# A nanobody against a Kushneria sterol carrier protein

Our target is a sterol carrier protein of the SCP-2 family from Kushneria, possibly one domain of a longer protein. The site is mostly helical, with a methionine-rich patch flanked by positively charged side chains. The binder is a 116-residue nanobody.

Target sequence: MVDTAPLIAKLHERFDAEAAAGVQETLQLELNEGPRYFVVIDDGTLNVQEGVHDAPSVTLMTDTRTFERLINKELGGMQAVMSGKVRARGDIMLASRLTRLFRRSQDT

Starting nanobody: EVKLVESGGGLVQPGGSLRLSCAASGSISSFLFIGWYRQTPGKQRDLVADITRDGDTEYGDSVKGRFTISRDNTKNTVYLQMNSLKPEDTAVYYCYGAISPKKQYWGQGTQVTVSS

Backbone model:
Amino acid sequence: MVDTAPLIAKLHERFDAEAAAGVQETLQLELNEGPRYFVVIDDGTLNVQEGVHDAPSVTLMTDTRTFERLINKELGGMQAVMSGKVRARGDIMLASRLTRLFRRSQDT
Amino acid sequence: EVKLVESGGGLVQPGGSLRLSCAASGSISSFLFIGWYRQTPGKQRDLVADITRDGDTEYGDSVKGRFTISRDNTKNTVYLQMNSLKPEDTAVYYCYGAISPKKQYWGQGTQVTVSS
């Protein structure tokens, strides 16, 4: 049983507010276990809510292990989609652009 | 059919440097992204670095600041400059790239061993 709370905390840690300036998008995250989340990015701010959004810009479907590897920079976002470890409903290029907003490292 | 061929692996002392090359038989400008993964026995292939068509780069946390990915479109080659090598960097390094979901390519891998 995977606790998803640490994964959500890492999303906040990785978020690059400067890169997200002017971005207004909603990402629905469907994990194979644990709660569902939606991620709202609004002009440099990040809000992650438990639940299902009515009209997300894109939906990502994956398992918690794959999501953890993405957050930990062990797996590239485009490789994950191409290999079928992540599926997307909606614009796959939008999904790729959104993942670029979570690239902040300790040494920014 | 596109092929990716790695070279430049070998044995090096801790603190040393190596430069890996990944040569493509076709144009690398057609790849959405291309880069490097590495694998130790019993573990999954982990991101080392990749570079997009637009030149945007991404690095794994453990190599950022020490490794640099670059490409030369005229030589259809992607390079990985590895500096300040550690025993933990010992792995098989694979070149990987994709033109589309149906056109994904892995190289055969090159061994890098960092040992005193």
């Amino acid at each position: 049983m995977v606790d998803t709370a640490p994964l959500i905390a890492k999303l906040h840690e990785r978020f690059d507010a400067e890169a997200a300036a002017g971005v207004q998008e909603t990402l629905q995250l469907e994990l194979n276990e644990g709660p569902r989340y939606f991620v709202v990015i609004d002009d440099g701010t990040l809000n992650v809510q438990e639940g299902v959004h009515d009209a997300p810009s894109v939906t990502l479907m994956t398992d918690t292990r794959t999501f953890e590897r993405l957050i930990n920079k062990e797996l590239g976002g485009m490789q994950a989609v191409m290999s079928g470890k992540v599926r997307a409903r909606g614009d796959i290029m939008l999904a790729s652009r959104l993942t670029r907003l979570f690239r902040r490292s300790q040494d920014t | 059919e596109v092929k990716l061929v790695e070279s430049g692996g070998g044995l090096v002392q801790p603190g040393g440097s190596l430069r890996l090359s990944c040569a493509a038989s076709g144009s690398i400008s057609s790849f959405l992204f291309i880069g490097w993964y590495r694998q130790t026995p019993g573990k999954q292939r982990d991101l080392v670095a990749d570079i997009t068509r637009d030149g945007d780069t991404e690095y794994g946390d453990s190599v950022k600041g020490r490794f640099t990915i670059s490409r030369d479109n005229t030589k259809n080659t992607v390079y990985l400059q590895m500096n300040s090598l550690k025993p933990e960097d010992t792995a098989v390094y694979y070149c990987y790239g994709a033109i589309s979901p149906k056109k994904q390519y892995w190289g055969q891998g090159t061994q890098v061993t960092v040992s005193s």

Numbering is sequential along each chain and follows no antibody scheme. The structures we will discuss, and the outcomes judged from their interfaces, are all computed rather than measured.

At the start, the binder's CDR1 and CDR3 gather around target M82. Binder D56 and E58 in CDR2 form salt bridges with target R100, R103 and K73, while the framework meets the target from R69 to Q79. Each candidate mutates the baseline, meaning the best design so far, and is compared with it.

## The edge of CDR2

We begin with Y59G, at a CDR2 tyrosine that only grazes target K73. Predicted affinity falls. The candidate cannot be placed reliably on the target, so we have no new contacts to read. Glycine removes the ring and frees the backbone, which may loosen the strand carrying the binder's E58.

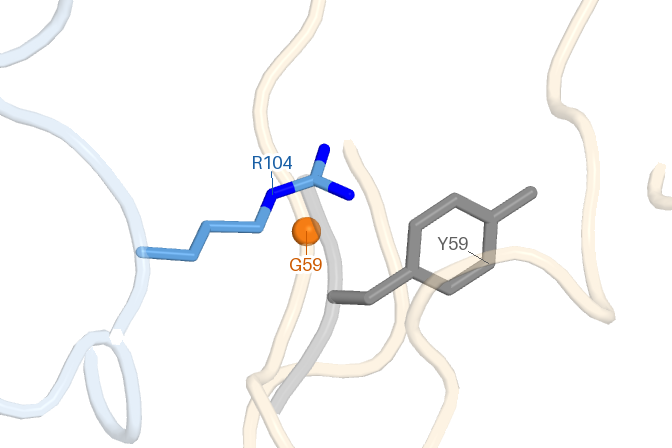
Y59G near target R104, with the old side chain in gray, the new one in orange and target residues in blue, as in the other close-ups. Dashes in these pictures mark polar contacts in a single prediction; the text counts only contacts that most of the models share.

## CDR3 and the methionine patch

Next is I99K, at a CDR3 isoleucine with no lasting target contact. The candidate underperforms in silico, and its binding position is uncertain. Isoleucine may support the loop, or the added positive charge may suit this basic site poorly.

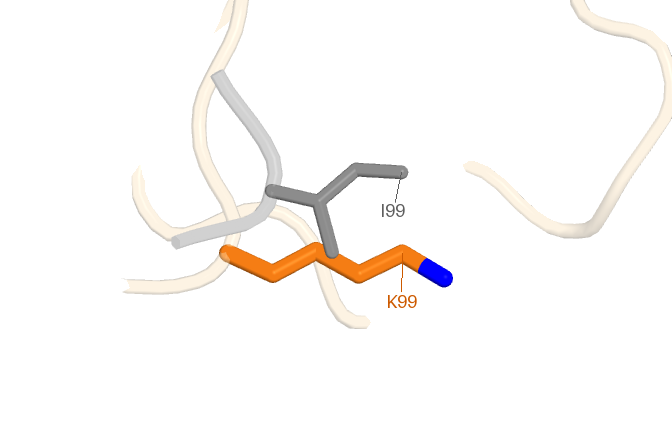
I99K, with no target residue near enough to be drawn.

P101I replaces a CDR3 proline that rests against target M82. Here predicted affinity falls sharply, and no dependable complex emerges. A hydrophobic side chain seems a natural partner for methionine, but isoleucine may take up too much room.

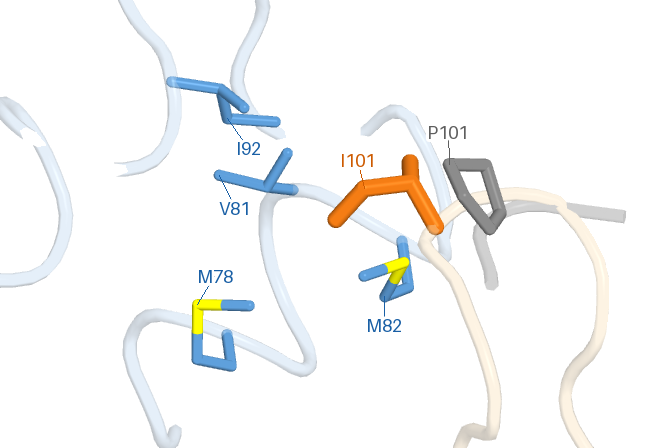
P101I, overlaid on the baseline's pose, with target M78, V81, M82 and I92.

One position earlier, S100I changes a serine that just brushes target M82. This is expected to hurt badly. With the docking unresolved, we can only infer that the loop has trouble fitting a bulky, branched residue where a small polar one sat.

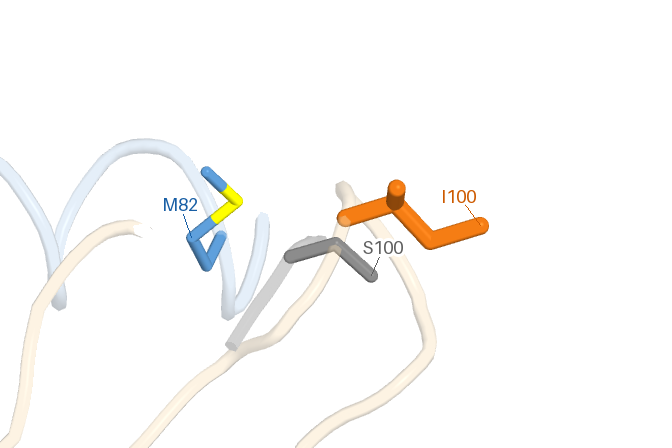
S100I beside target M82.

## The arginine patch and the methionine patch

Now take D56N together with P101E. The aspartate lies against target R100 and forms salt bridges with R100 and R103, while the proline touches M82. The pair underperforms in silico and has no trustworthy pose. Asparagine gives up a complementary charge, and glutamate brings a charge to a greasy patch, so either could be responsible.

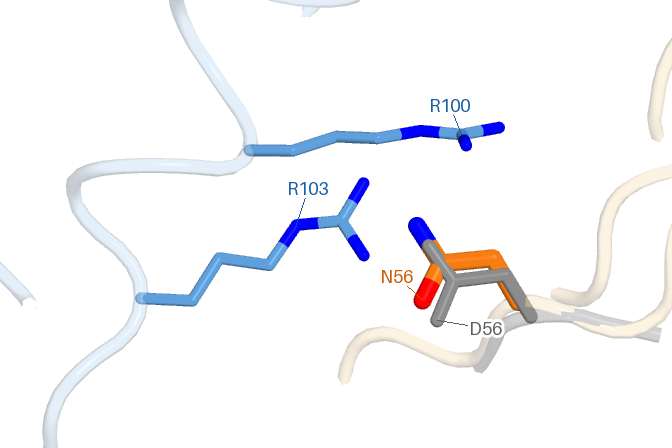
D56N, overlaid on the baseline's pose, with target R100 and R103.

T57V alters a CDR2 threonine in only marginal contact with target R103. Predicted affinity drops steeply, and the binder's placement becomes doubtful. Valine has nearly the same shape as threonine, so the missing hydroxyl may matter within the nanobody, though the contacts do not explain it.

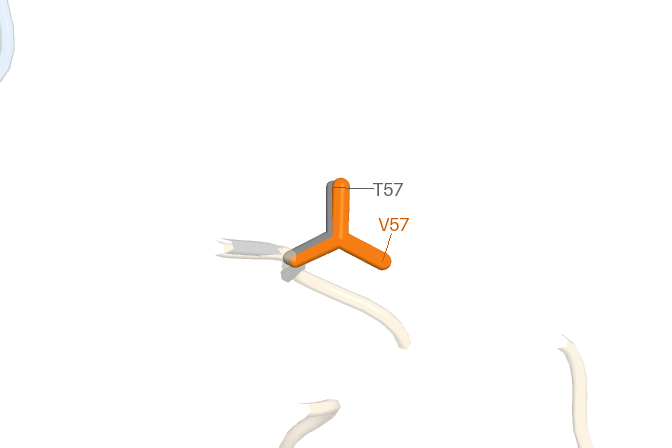
T57V, overlaid on the baseline's pose, with no target residue in drawing range.

F33Y and T57S come together. In CDR1, F33 spans target M78, Q79 and M82, while T57 skims R103. This candidate underperforms by a wide margin in silico, with no convincing arrangement on the target. One mutation adds a hydroxyl and the other removes a methyl group, and we cannot separate their effects.

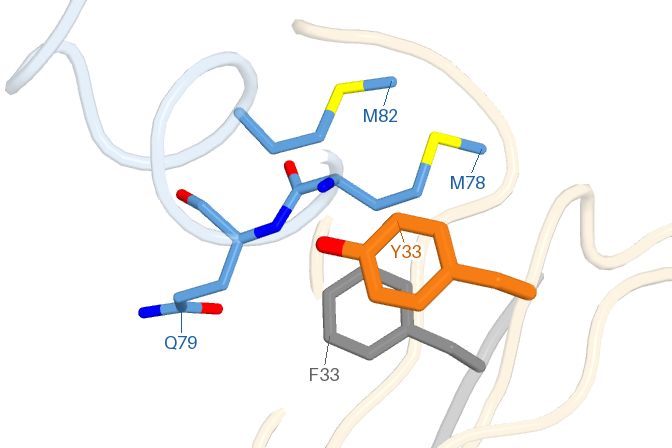
F33Y with target M78, Q79 and M82.

## CDR3 around M82

A98S changes a small CDR3 alanine that sits against target M82. The mutation is expected to hurt considerably, and the model finds no reliable fit. A plausible reason is that the hydroxyl lands in a tight nonpolar space without a hydrogen-bonding partner.

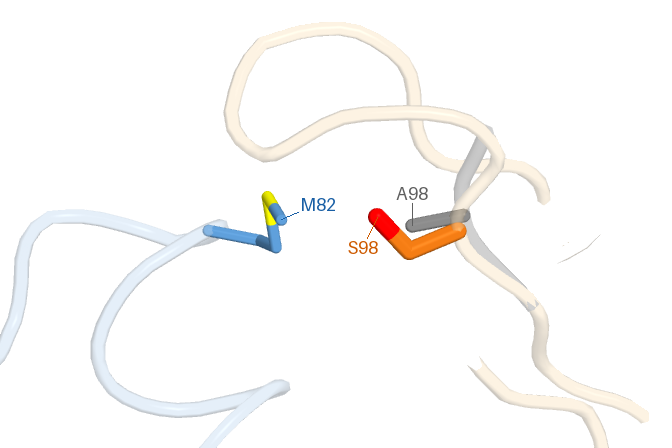
A98S, overlaid on the baseline's pose, beside target M82.

P101T returns to the proline on target M82. Predicted affinity is essentially unchanged, and we keep the baseline. Threonine preserves the M82 contact, and elsewhere binder K64 gains a hydrogen bond to the backbone of target R103. Proline's ring therefore seems dispensable if the replacement is compact.

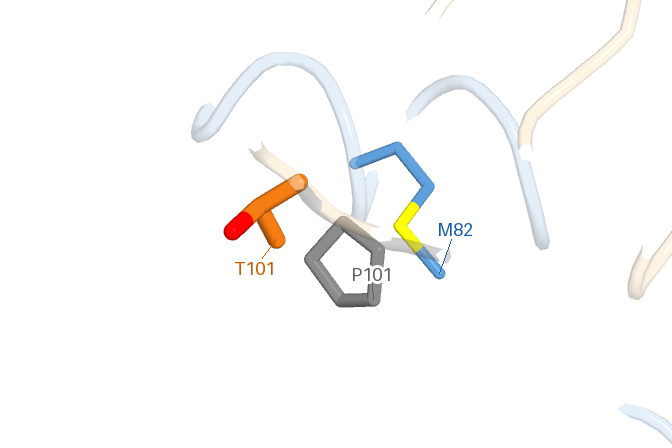
P101T next to target M82.

P101L puts leucine in place of that same M82-facing proline. We see a large fall in predicted affinity, and the complex is left unresolved. Leucine and isoleucine both fare poorly where threonine is tolerated, which suggests a limit on size.

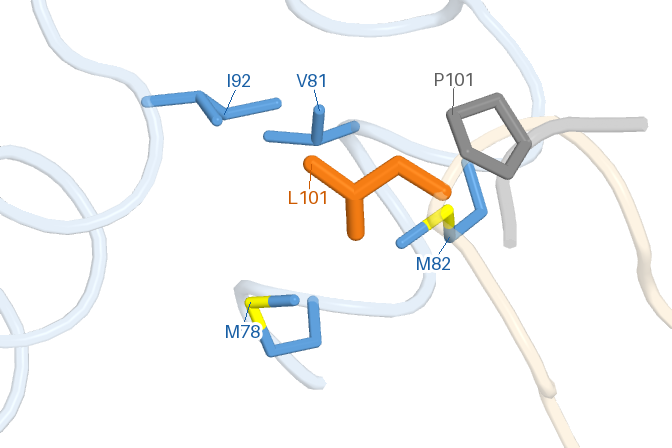
P101L, overlaid on the baseline's pose, with target M78, V81, M82 and I92.

## CDR2 and the basic surface

R53L replaces a CDR2 arginine that makes no consistent contact with the target. The candidate outperforms the baseline in silico, so we carry L53 forward. The leucine has no stable contact either, but binder D50 and E58 gain salt bridges to target R100, and E58 settles against K73. Meanwhile binder Y37 loses touch with target L75, and D56 keeps its salt bridges but no longer nestles against R100. Removing a positive charge may let the acidic CDR2 engage the target's arginines more fully.

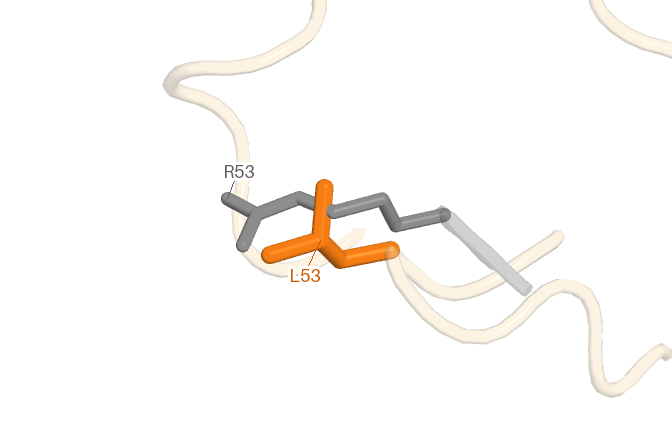
R53L, with no target residue close enough to show.

On this baseline we combine D56Y and Q104Y. D56 pairs with target R100 and R103, while Q104 in CDR3 touches M82 and hydrogen-bonds to its backbone. Predicted affinity falls a long way, and no pose can be trusted. Lost charge pairing, a lost hydrogen bond or the bulk of the rings could each contribute.

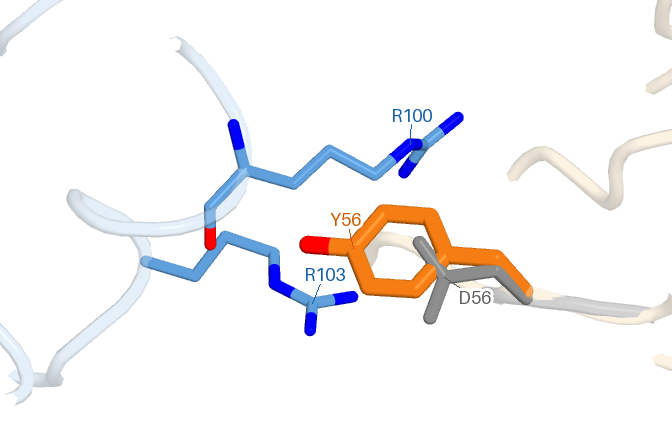
D56Y, overlaid on the baseline's pose, with target R100 and R103.

## Residues facing M78, Q79 and M82

Now F33Y appears alone, changing the ring that covers target M78, Q79 and M82. It underperforms in silico. Tyrosine keeps those contacts and adds hydrogen bonds to the backbone of M78 and Q79, while binder E58 loses its close fit against K73. The extra bonds may not repay the cost of burying a hydroxyl and accommodating a longer side chain.

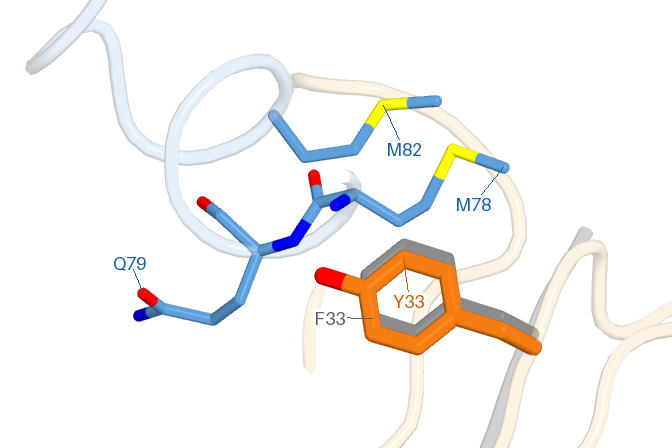
F33Y among target M78, Q79 and M82.

D56I and Y96Q alter the aspartate paired with target R100 and R103 and a CDR3 tyrosine leaning on Q79. Together they are expected to hurt. I56 touches R100 but cannot form salt bridges, and Q96 trades aromatic contact for a hydrogen bond to Q79. The lost charge is a reasonable suspect, although D56 is never changed on its own.

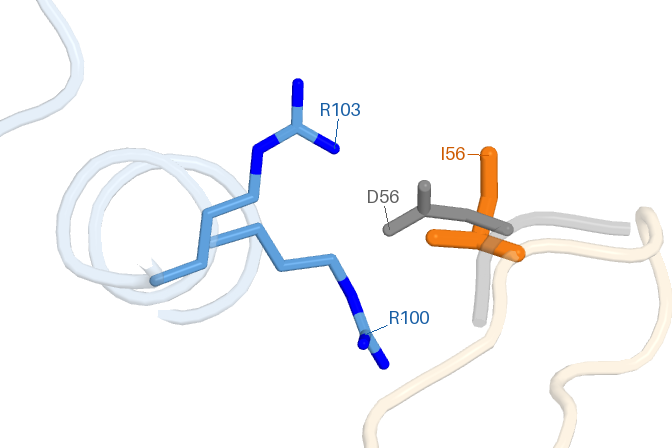
D56I facing target R100 and R103.

P101L and Q104Y both replace residues that touch target M82, with Q104 also bonding to its backbone. The candidate underperforms heavily in silico, and its position on the target is unsettled. P101L alone does similarly on the starting design, so we learn little about the tyrosine.

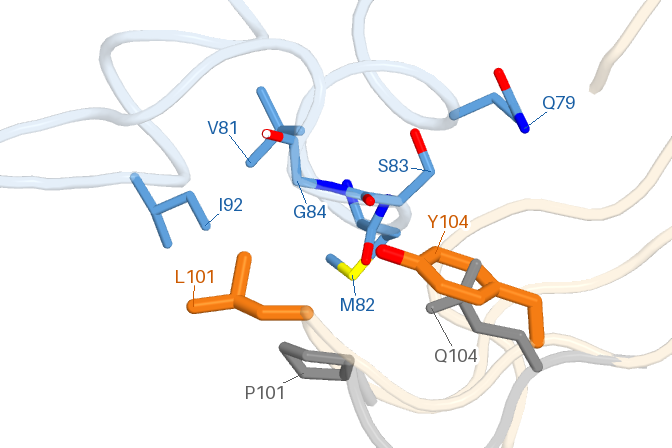
P101L and Q104Y, overlaid on the baseline's pose, with target Q79, V81, M82, S83, G84 and I92.

F33V shrinks the residue lying across target M78, Q79 and M82. Predicted affinity rises, and V33 joins L53 in the baseline. Valine touches only M78, and binder Y37 regains target L75. Binder T57 loses a backbone hydrogen bond to target R103, and the snug contact of binder E58 with K73 goes too. A shorter side chain may let the surrounding surfaces seat better, even though it touches less itself.

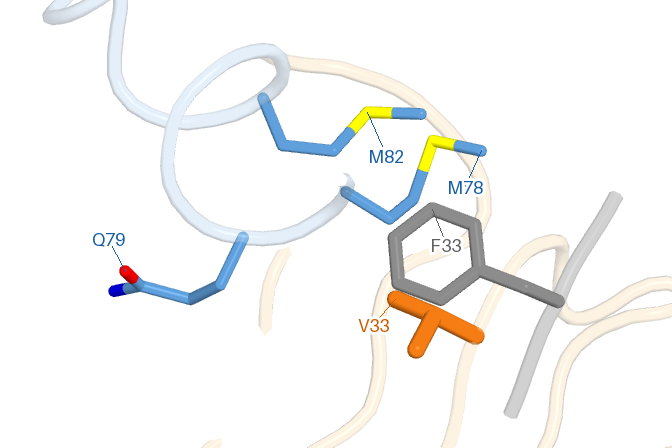
F33V with target M78, Q79 and M82.

D54A arrives with A98S. In CDR2, D54 has only a glancing contact with target R100, while A98 lies on M82. The combination is expected to hurt severely, and it yields no credible complex. A98S alone is very costly on the starting design and could account for this, leaving the role of D54 open.

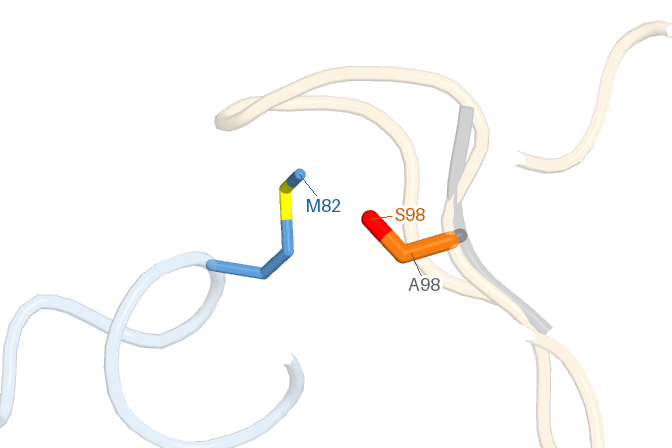
A98S, overlaid on the baseline's pose, near target M82.

V33L adds one carbon to the valine touching target M78. Predicted affinity falls markedly. Leucine keeps M78 and reaches Q79, as both aromatic residues do at this position. Valine's advantage may lie in stopping short of Q79, or in its branching close to the backbone, which suits a β-strand.

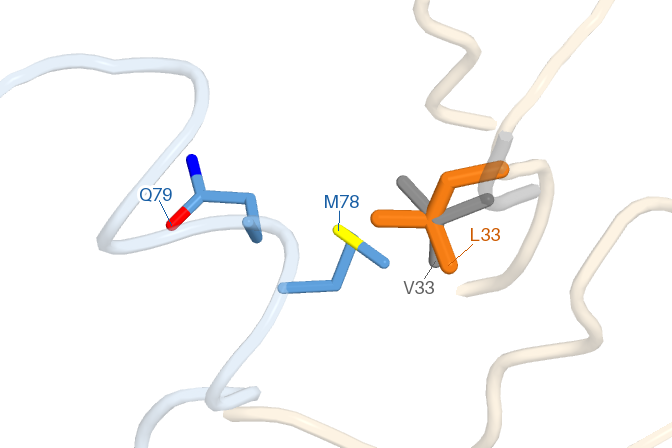
V33L with target M78 and Q79.

## The flanks of CDR2 and CDR3

T52I and K102E change a CDR2 threonine and a CDR3 lysine, neither in regular contact with the target. This pair outperforms the baseline in silico, and we keep both. I52 now lies against target R100, and binder L32 gains contact with M78, while E102 stays free of lasting contacts. Isoleucine may cover the nonpolar stem of the arginine, and the charge reversal may suit the basic site, but neither can take sole credit.

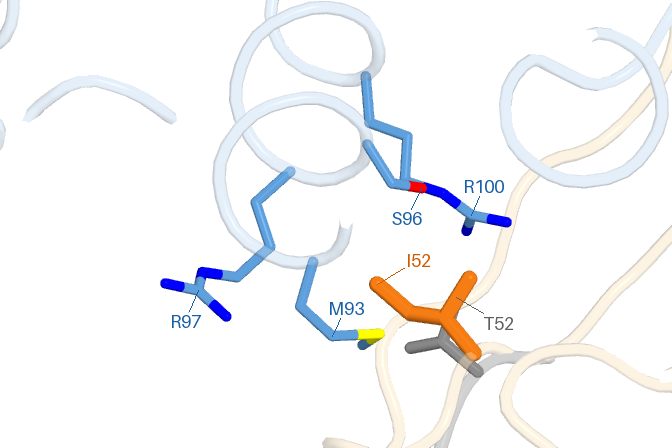
T52I, with the previous binder overlaid on the new pose, near target M93, S96, R97 and R100.

## The whole interface

The best design carries F33V, T52I, R53L and K102E. Its predicted affinity is far above that of the start, and its interface is modelled with confidence. In this complex, binder L53 also touches target M93, and binder D54 forms a salt bridge with R97.

Final nanobody: EVKLVESGGGLVQPGGSLRLSCAASGSISSFLVIGWYRQTPGKQRDLVADIILDGDTEYGDSVKGRFTISRDNTKNTVYLQMNSLKPEDTAVYYCYGAISPEKQYWGQGTQVTVSS

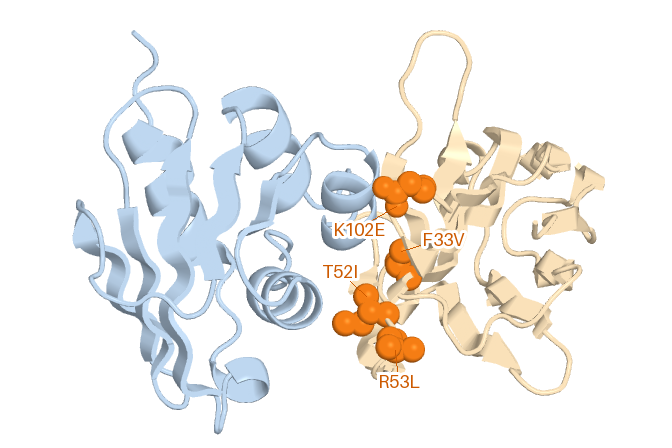
The final complex, with the target in pale blue, the binder in pale orange and side chains that differ from the start as orange spheres.

## What the target wants

Around target M78 and M82, the predictions favor a close, largely nonpolar fit: binder L32, a short valine at 33, alanine at 98, and proline or threonine at 101. Binder Y96 meets Q79 and Q104 bonds to the backbone of M82, though neither is tested alone.

Toward target K73, R97, R100 and R103, they favor an acidic CDR2, with D50, D54, D56 and E58 supplying salt bridges and hydrophobic I52 and L53 alongside. The framework, never mutated here, completes the modelled interface: binder Q44, R45 and D46 hold target R69, Y37 and L47 cover the stretch from K73 to Q79, and D61 pairs with R14.

The predictions argue against larger residues at binder positions 33, 100 and 101, serine at 98, and positive charge at 53 or 99. They also favor keeping D56, and leaving T57 and Y59 in place despite their light contact. On this target, fit and complementary charge appear to matter more than simply adding contacts.